Side-chain requirements for a nanobody against a Rhodobium surface antigen domain

The site considered here, on a surface antigen domain-containing protein from Rhodobium, poses a problem of charge and hydration. Its helices are rich in aspartate and glutamate, its strands and loops carry many small polar side chains, and arginines are scattered among them. Such groups interact well with water, so a binder must compensate for the water it displaces.

Target sequence: MTIRHHPFATALLVAASLGLAGCSGEPDEDDMEEALRRDPMMSRLAEVTANQPVPQGRETTAEAYLDSLSVNKSGCAEARGAPGYVCDFKMTIGTNRSNMRSDRPGKGRFFQADDGWTYQEMR

Starting nanobody (VHH, 122 residues): QVQLVESGGGSAQPGGSLRLSCAVSGSTRFIKEAGWFRQAPGKQRELVARIIKRGKKTNYADSVKGRFTISRDNGWNTVYLQSNSLKPEDSAVYYCNVRALDPDTFETEDYWGQGTQVTVSS

The predicted pose of the binder on its target:
């Protein structure tokens, strides 16, 4: 009886997924992108980048630059002494052809505030 | 940049259910929205359901609200349409659509699948 429970590992994984999906609170990559998009430093970067003079005129708008933001989540752990999760991730913004591309690792705390997911960079 | 392949279409009886799947190949990182559209013979293609990445919002045509549910996996590699309480009026070719930023031009592009037939008999 007990050993045959392991053939139901798929069912246990499904049950664990259901339990975690409803109650985990951990941000997914879309949540992390929204938090980073609203980060004041990211907004400032996008504004400066969109106003850069280029040989053919402006490359993009700040909104379009922010739309190229992409996050690959490496992992999260519950924050200690604060709400939310400390997550490691890789972040890409811009494109190869825009000459404004930036690729970098990131680490910080993600938590839900009244306006949605919010990001605080770790030192 | 992305390619879309629908599956899960077929025949159903009134009151039945079908789950449509849209496999997304290529880079999904720049997807802004995904949706399902349908076209019945002699009619214009119409929106059925849409899921928007920013804000995790969904929109439904009035004719399917409460019966159809759009969803996707975490990586946007598959987009689903769970179609319950099917009616003969739901018979159509269903198309998956993705709107994604072209990373080379910063322009939003529409990508379409080839469609999958749904037929609800009377």
């Amino acid at each position: 009886m007990t050993i045959r429970h392991h053939p139901f590992a798929t069912a246990l994984l499904v049950a664990a997924s259901l339990g975690l999906a409803g109650c985990s609170g951990e941000p997914d990559e879309d949540d992390m992108e929204e938090a980073l998009r609203r980060d004041p430093m990211m907004s400032r970067l996008a504004e400066v980048t969109a106003n850069q003079p280029v040989p053919q005129g402006r490359e993009t708008t700040a909104e379009a630059y922010l739309d190229s933001l992409s996050v690959n989540k490496s992992g999260c752990a519950e924050a200690r002494g604060a709400p939310g999760y400390v997550c490691d991730f890789k972040m890409t913004i811009g494109t190869n052809r825009s000459n404004m591309r930036s690729d970098r690792p990131g680490k910080g705390r993600f938590f839900q505030a009244d306006d949605g997911w919010t990001y605080q960079e770790m030192r | 940049q992305v390619q879309l392949v629908e599956s899960g279409g077929g025949s159903a009886q009134p009151g039945g259910s079908l789950r449509l799947s849209c496999a997304v190949s290529g880079s999904t990182r720049f997807i802004k929205e995904a949706g399902w559209f349908r076209q019945a013979p002699g009619k214009q293609r119409e929106l059925v359901a849409r899921i928007i990445k920013r804000g995790k919002k969904t929109n439904y045509a009035d004719s399917v609200k409460g019966r159809f549910t759009i969803s996707r996996d975490n990586g946007w590699n598959t987009v689903y349409l769970q179609s319950n309480s099917l009616k003969p009026e739901d018979s159509a070719v269903y198309y998956c659509n993705v709107r994604a930023l072209d990373p080379d031009t910063f322009e939003t592009e529409d990508y379409w699948g080839q469609g999958t037939q749904v037929t609800v008999s009377s």

All structures and outcomes below come from computational prediction, and none is an experimental measurement. Residues are numbered sequentially along each chain, not by an antibody scheme. Each candidate is made from, and compared with, the best design so far.

(1) K32A, in CDR1, weakens the modelled interaction. In the starting design, binder Lys32 forms a salt bridge with Asp67 on a target helix. Alanine has neither the charge nor the reach to do so, and the candidate cannot be placed reliably on the target. The salt bridge probably helps to hold CDR1 in position, and Lys32 is kept.

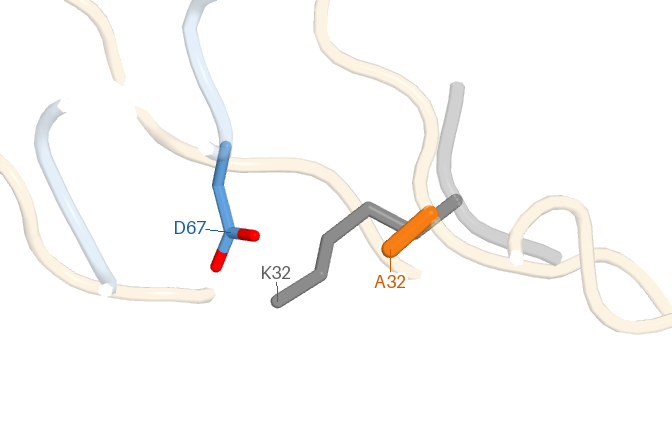
K32A beside target Asp67, with the old side chain in gray, the new one in orange and the target in blue. Only one of the repeated predictions is pictured each time, with dashes for its possible hydrogen bonds; a bond that most other predictions lack is treated as absent in the text.

(2) With R29K, also in CDR1, the nanobody is predicted to bind more tightly. Binder Arg29 only rests against target Ser70. Lysine keeps that contact and adds a salt bridge to target Glu29 and hydrogen bonds to target Asn72 and the Val71 backbone, although binder Pro103 loses its packing against target Thr95. Since the charge is unchanged, the compact ammonium group seems to fit these partners better than the broad guanidinium. R29K is carried forward.

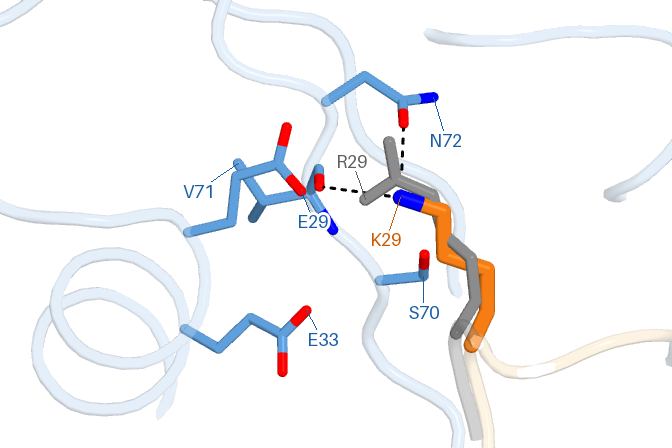
R29K with target Glu29, Glu33, Ser70, Val71 and Asn72.

(3) P103T, in CDR3, leaves predicted binding about the same. Binder Pro103 lies against target Asn96, whereas threonine makes hydrogen bonds through its backbone to target Thr95 and the Asn96 backbone. Elsewhere, binder Phe30 gains contact with target Ser70, and binder Arg54 loses a salt bridge to target Glu34. These changes may offset one another, and the mutation is not adopted.

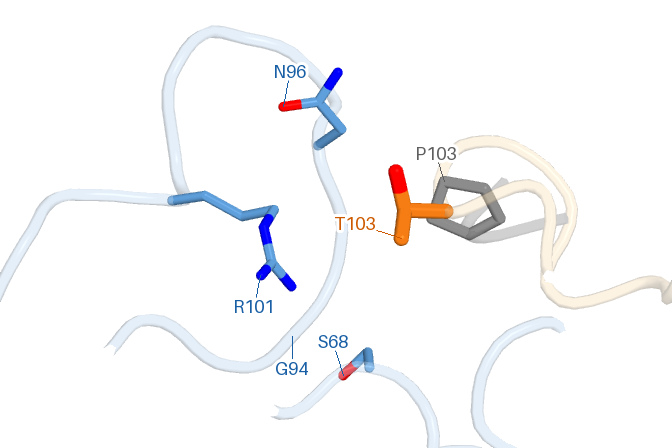
P103T with target Ser68, Gly94, Asn96 and Arg101.

(4) R54I, in CDR2, makes the modelled interaction much stronger. Binder Arg54 forms salt bridges with target Glu34 and Glu63, but it also presses against target Arg37, bringing like charges together. Isoleucine gives up the salt bridges and packs against target Glu33, Glu34 and Arg37, while binder Lys32 gains packing against target Asp67. Long charged side chains have hydrocarbon stems, and a nonpolar residue plausibly benefits from covering these while avoiding the repulsion. R54I joins R29K in the best design so far.

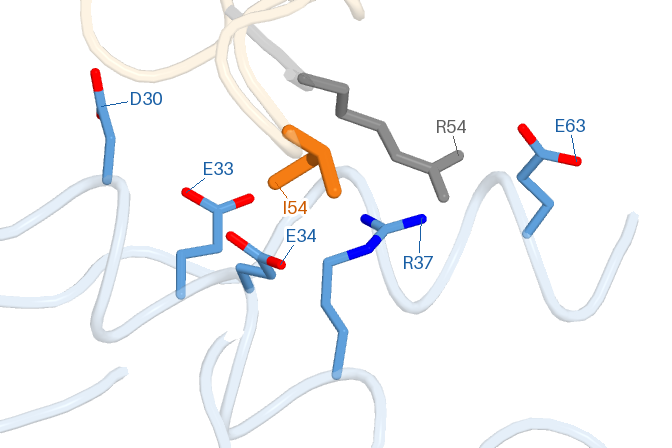
R54I with target Asp30, Glu33, Glu34, Arg37 and Glu63.

(5) The candidate combining K53N in CDR2 with F106R in CDR3 is predicted to bind far more weakly. Binder Lys53 lies against target Asp30 and pairs with target Glu33, while binder Phe106 sits among target Glu59, Ala64, Tyr65, Ser68, Gly94 and Thr95. The mutations remove a charge from the first site and replace an aromatic ring with a charge at the second. No dependable model of the complex results, and the loss cannot be assigned to either mutation. Both are discarded.

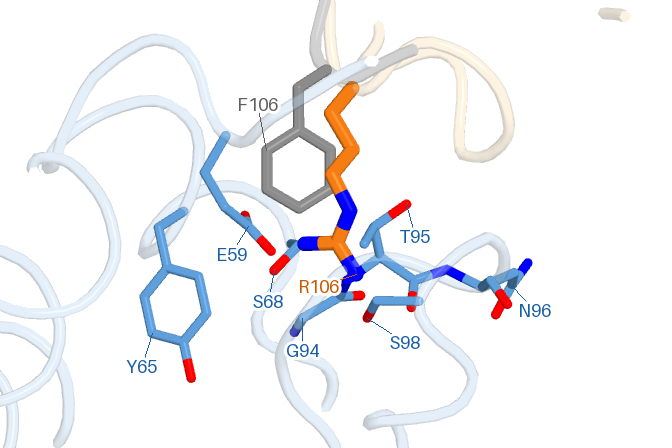
F106R, with the candidate laid onto the earlier design's pose, near target Glu59, Tyr65, Ser68, Gly94 and Thr95.

(6) D104T, in CDR3, makes no appreciable difference to the modelled interaction. Binder Asp104 forms a hydrogen bond from its backbone to target Arg97, and threonine has no persistent contact with the target. That bond therefore appears to contribute little. Asp104 stays.

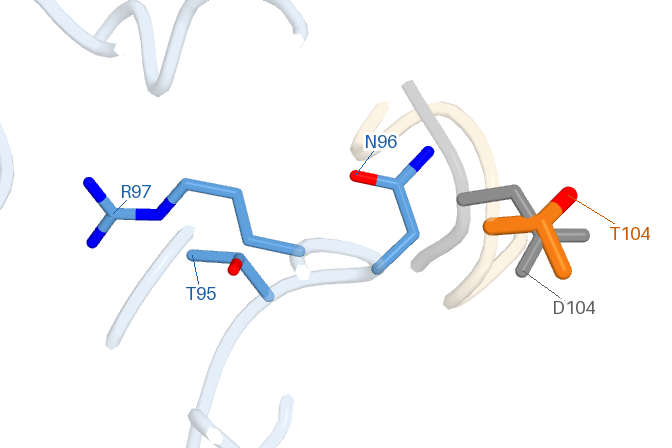
D104T with target Thr95, Asn96 and Arg97.

(7) After I54N, in CDR2, the modelled interaction becomes much weaker. Binder Ile54 covers target Glu33, Glu34 and Arg37, but with asparagine the nanobody has no well-defined placement. Asparagine is also neutral and not much smaller, so removing the original positive charge is evidently not enough. The likely requirement is a nonpolar surface, and Ile54 is retained.

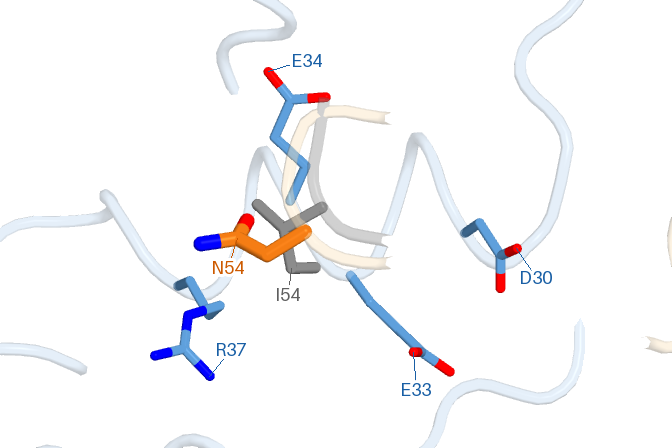
I54N with target Asp30, Glu33, Glu34 and Arg37.

(8) With D104N, in CDR3, predicted binding is essentially unchanged. Asparagine preserves the backbone hydrogen bond to target Arg97 and adds packing against target Asn96. Aspartate, threonine and asparagine thus perform alike here, which suggests that the negative charge is dispensable. The best design so far keeps Asp104.

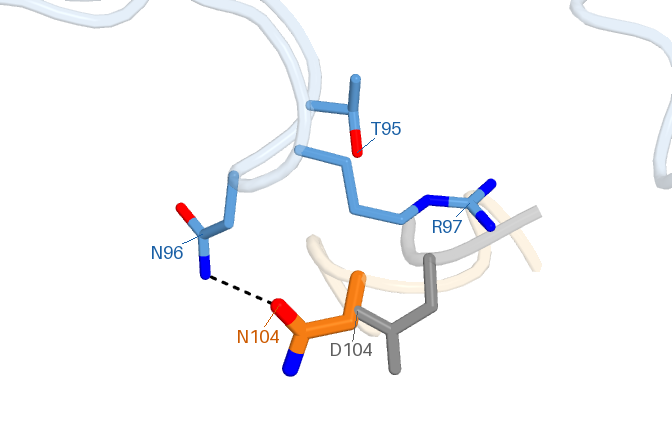
D104N with target Thr95, Asn96 and Arg97.

(9) G55S, in CDR2, gives a candidate predicted to bind much more weakly. Binder Gly55 only grazes target Glu34, yet the serine variant cannot be positioned with confidence. The contacts do not explain so large a loss. One possibility is that the loop needs a backbone conformation that glycine adopts more easily than other residues. Gly55 remains.

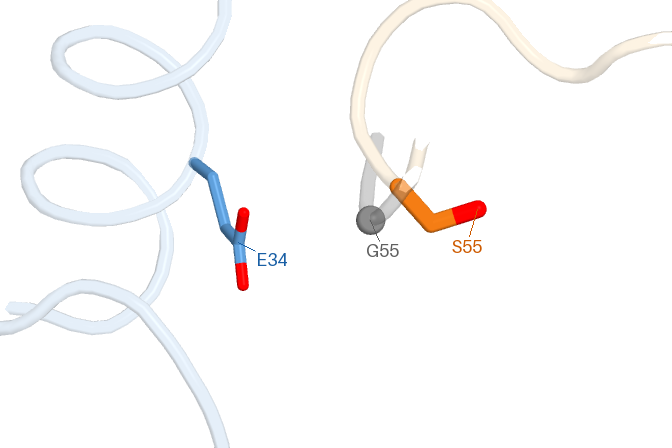
G55S beside target Glu34.

(10) K32I, in CDR1, results in weaker predicted binding. Binder Lys32 both packs against target Asp67 and forms a salt bridge with it, and isoleucine preserves only the packing. Together with K32A, this points to the charge as the useful feature of the position. Lysine is again kept.

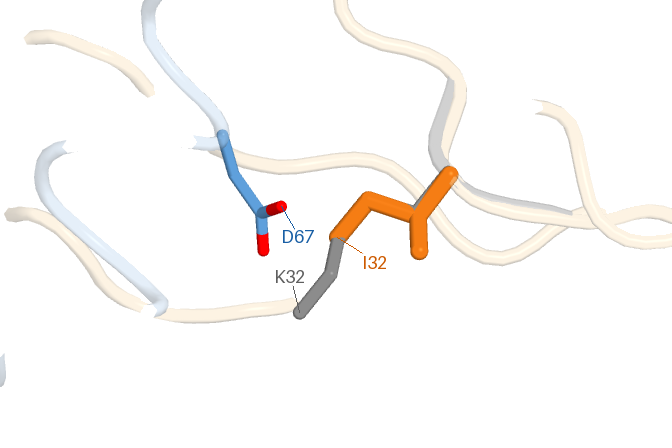
K32I beside target Asp67, with the old binder laid onto the new pose.

(11) G55E in CDR2 and P103I in CDR3 together weaken the modelled interaction. Both original residues make only marginal contact. Binder Glu55 now lies against target Glu34 and hydrogen bonds to it through the backbone, but this brings negative charges together, and neighbouring binder Ile54 loses its packing against target Glu33 and Glu34. Binder Ile103 meets target Ser68 and Arg101. A disturbance of CDR2 would agree with the G55S result, although the mutations are not tested separately. Neither is carried forward.

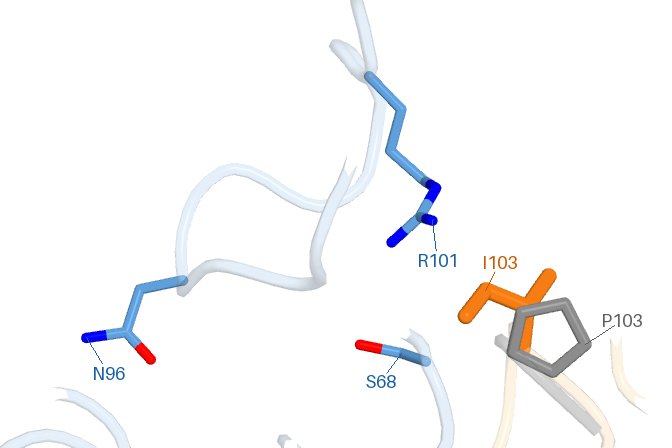
P103I with target Ser68, Asn96 and Arg101.

(12) P103L and F106Q, both in CDR3, together strengthen the modelled interaction. Where binder Pro103 only brushes target Thr95 and Asn96, leucine packs against both, reaches target Ser68 and Arg101, and forms a main-chain hydrogen bond with the Asn96 backbone. Binder Gln106 trades the broad packing of phenylalanine for hydrogen bonds to target Thr60, Thr95 and the Glu59 backbone, and it rests against target Thr60, Thr95 and Arg97. An amide is a natural partner for these hydroxyl and backbone groups, but the gain can be credited only to the pair. Both mutations are adopted.

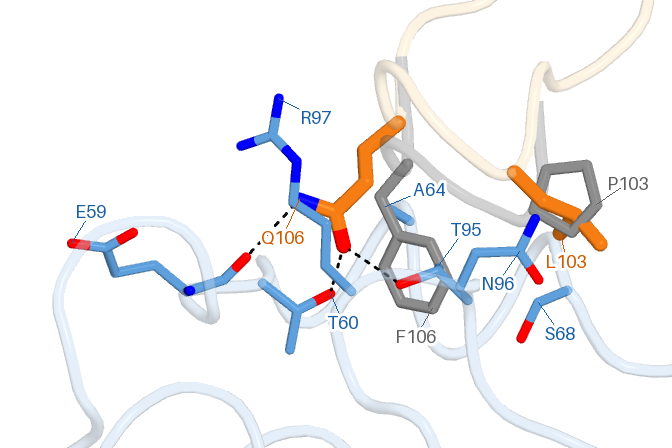
F106Q and P103L with target Glu59, Thr60, Ser68, Thr95, Asn96 and Arg97.

(13) With L103Q and Q106E at the same CDR3 positions, the nanobody is predicted to bind more weakly. Binder Gln103 keeps the contacts with target Asn96 and hydrogen bonds to target Arg101, but loses leucine's packing against target Ser68, Thr95 and Arg101. Binder Glu106 still hydrogen bonds to target Thr60 and Thr95, adds contact with target Ala64, and switches its backbone partner from target Glu59 to Thr61. In CDR1, Lys29 exchanges target Asn72 for Ser70 and Thr92, and Phe30 loses contact with target Arg101. Reduced packing at position 103, an added negative charge near an acidic surface, or both could be responsible. Leu103 and Gln106 stay.

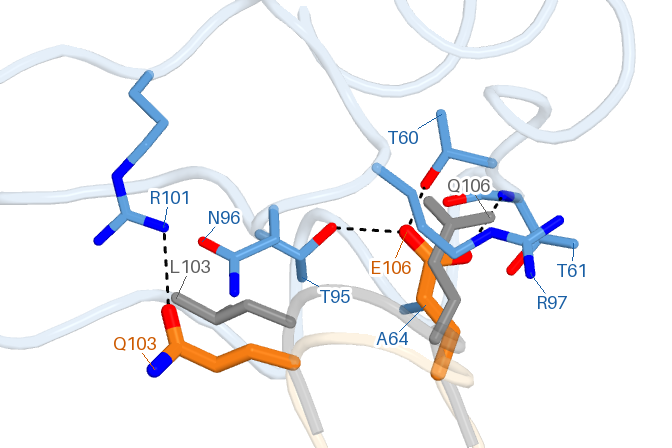
Q106E and L103Q with target Thr60, Thr61, Ala64, Thr95, Asn96, Arg97 and Arg101.

(14) K56L, in CDR2, greatly weakens the modelled interaction. Binder Lys56 forms salt bridges with target Asp28 and Asp31, whereas leucine finds no lasting contact. A hydrocarbon side chain offers these carboxylates no charge complement, and the size of the loss suggests that the lysine is an important anchor. It is retained.

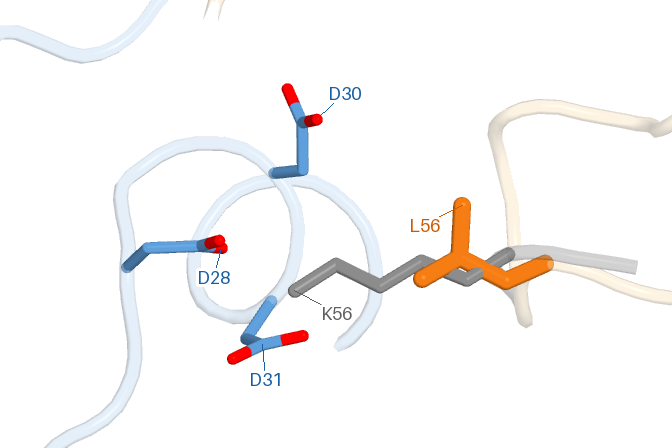
K56L with target Asp28, Asp30 and Asp31.

(15) Combining K29T in CDR1 with I54D in CDR2 makes predicted binding far weaker. In the best design so far, binder Lys29 hydrogen bonds to target Asn72, and binder Ile54 lies across target Glu33, Glu34 and Arg37. The candidate yields no trustworthy arrangement on the target. Aspartate puts a carboxylate in place of a nonpolar group beside an acidic helix, and a loss from this would be consistent with I54N. The shorter reach of threonine may also contribute. Neither mutation is kept.

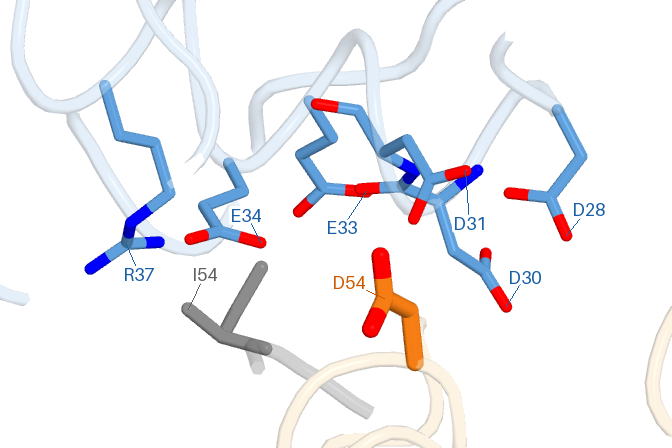
I54D, with the candidate laid onto the earlier design's pose, near target Asp30, Asp31, Glu33, Glu34 and Arg37.

The best design overall is candidate 12, which carries R29K, R54I, P103L and F106Q. It is predicted to bind far more tightly than the starting nanobody, and its interface is modelled with confidence.

Final sequence: QVQLVESGGGSAQPGGSLRLSCAVSGSTKFIKEAGWFRQAPGKQRELVARIIKIGKKTNYADSVKGRFTISRDNGWNTVYLQSNSLKPEDSAVYYCNVRALDLDTQETEDYWGQGTQVTVSS

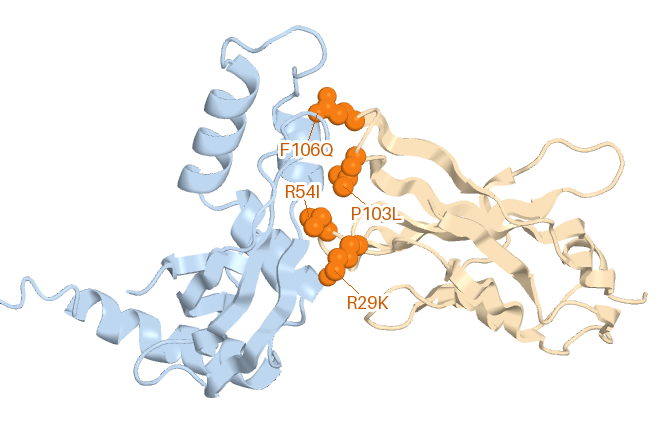
The whole final complex, with the target in pale blue, the binder in pale orange and the side chains that differ from the start as orange spheres.

For this target, the predictions favor positive charge where it meets carboxylates directly. The clearest cases are binder Lys56 with target Asp28 and Asp31, and binder Lys32 with target Asp67. Binder Lys53 pairs with target Glu33 but is never changed alone. At binder position 29, lysine is preferred to arginine, with a hydrogen bond to target Asn72 persisting in the final model. Position 54, beside target Arg37, instead calls for a nonpolar side chain such as isoleucine, which gives the largest predicted gain, and position 55 is best left as glycine.

In CDR3, the predictions favor Leu103 for packing together with a neutral, hydrogen-bonding Gln106, while position 104 tolerates each small polar residue tried. The remaining contacts are untested by mutation: framework Arg72 and Trp76 engage target Asp30, and binder Phe30 and Leu101 pack around target Ser68. The changes to avoid, according to the models, are nonpolar replacements for Lys32 or Lys56, polar or charged residues at position 54, added side chains at position 55, and the pairing of Gln103 with Glu106.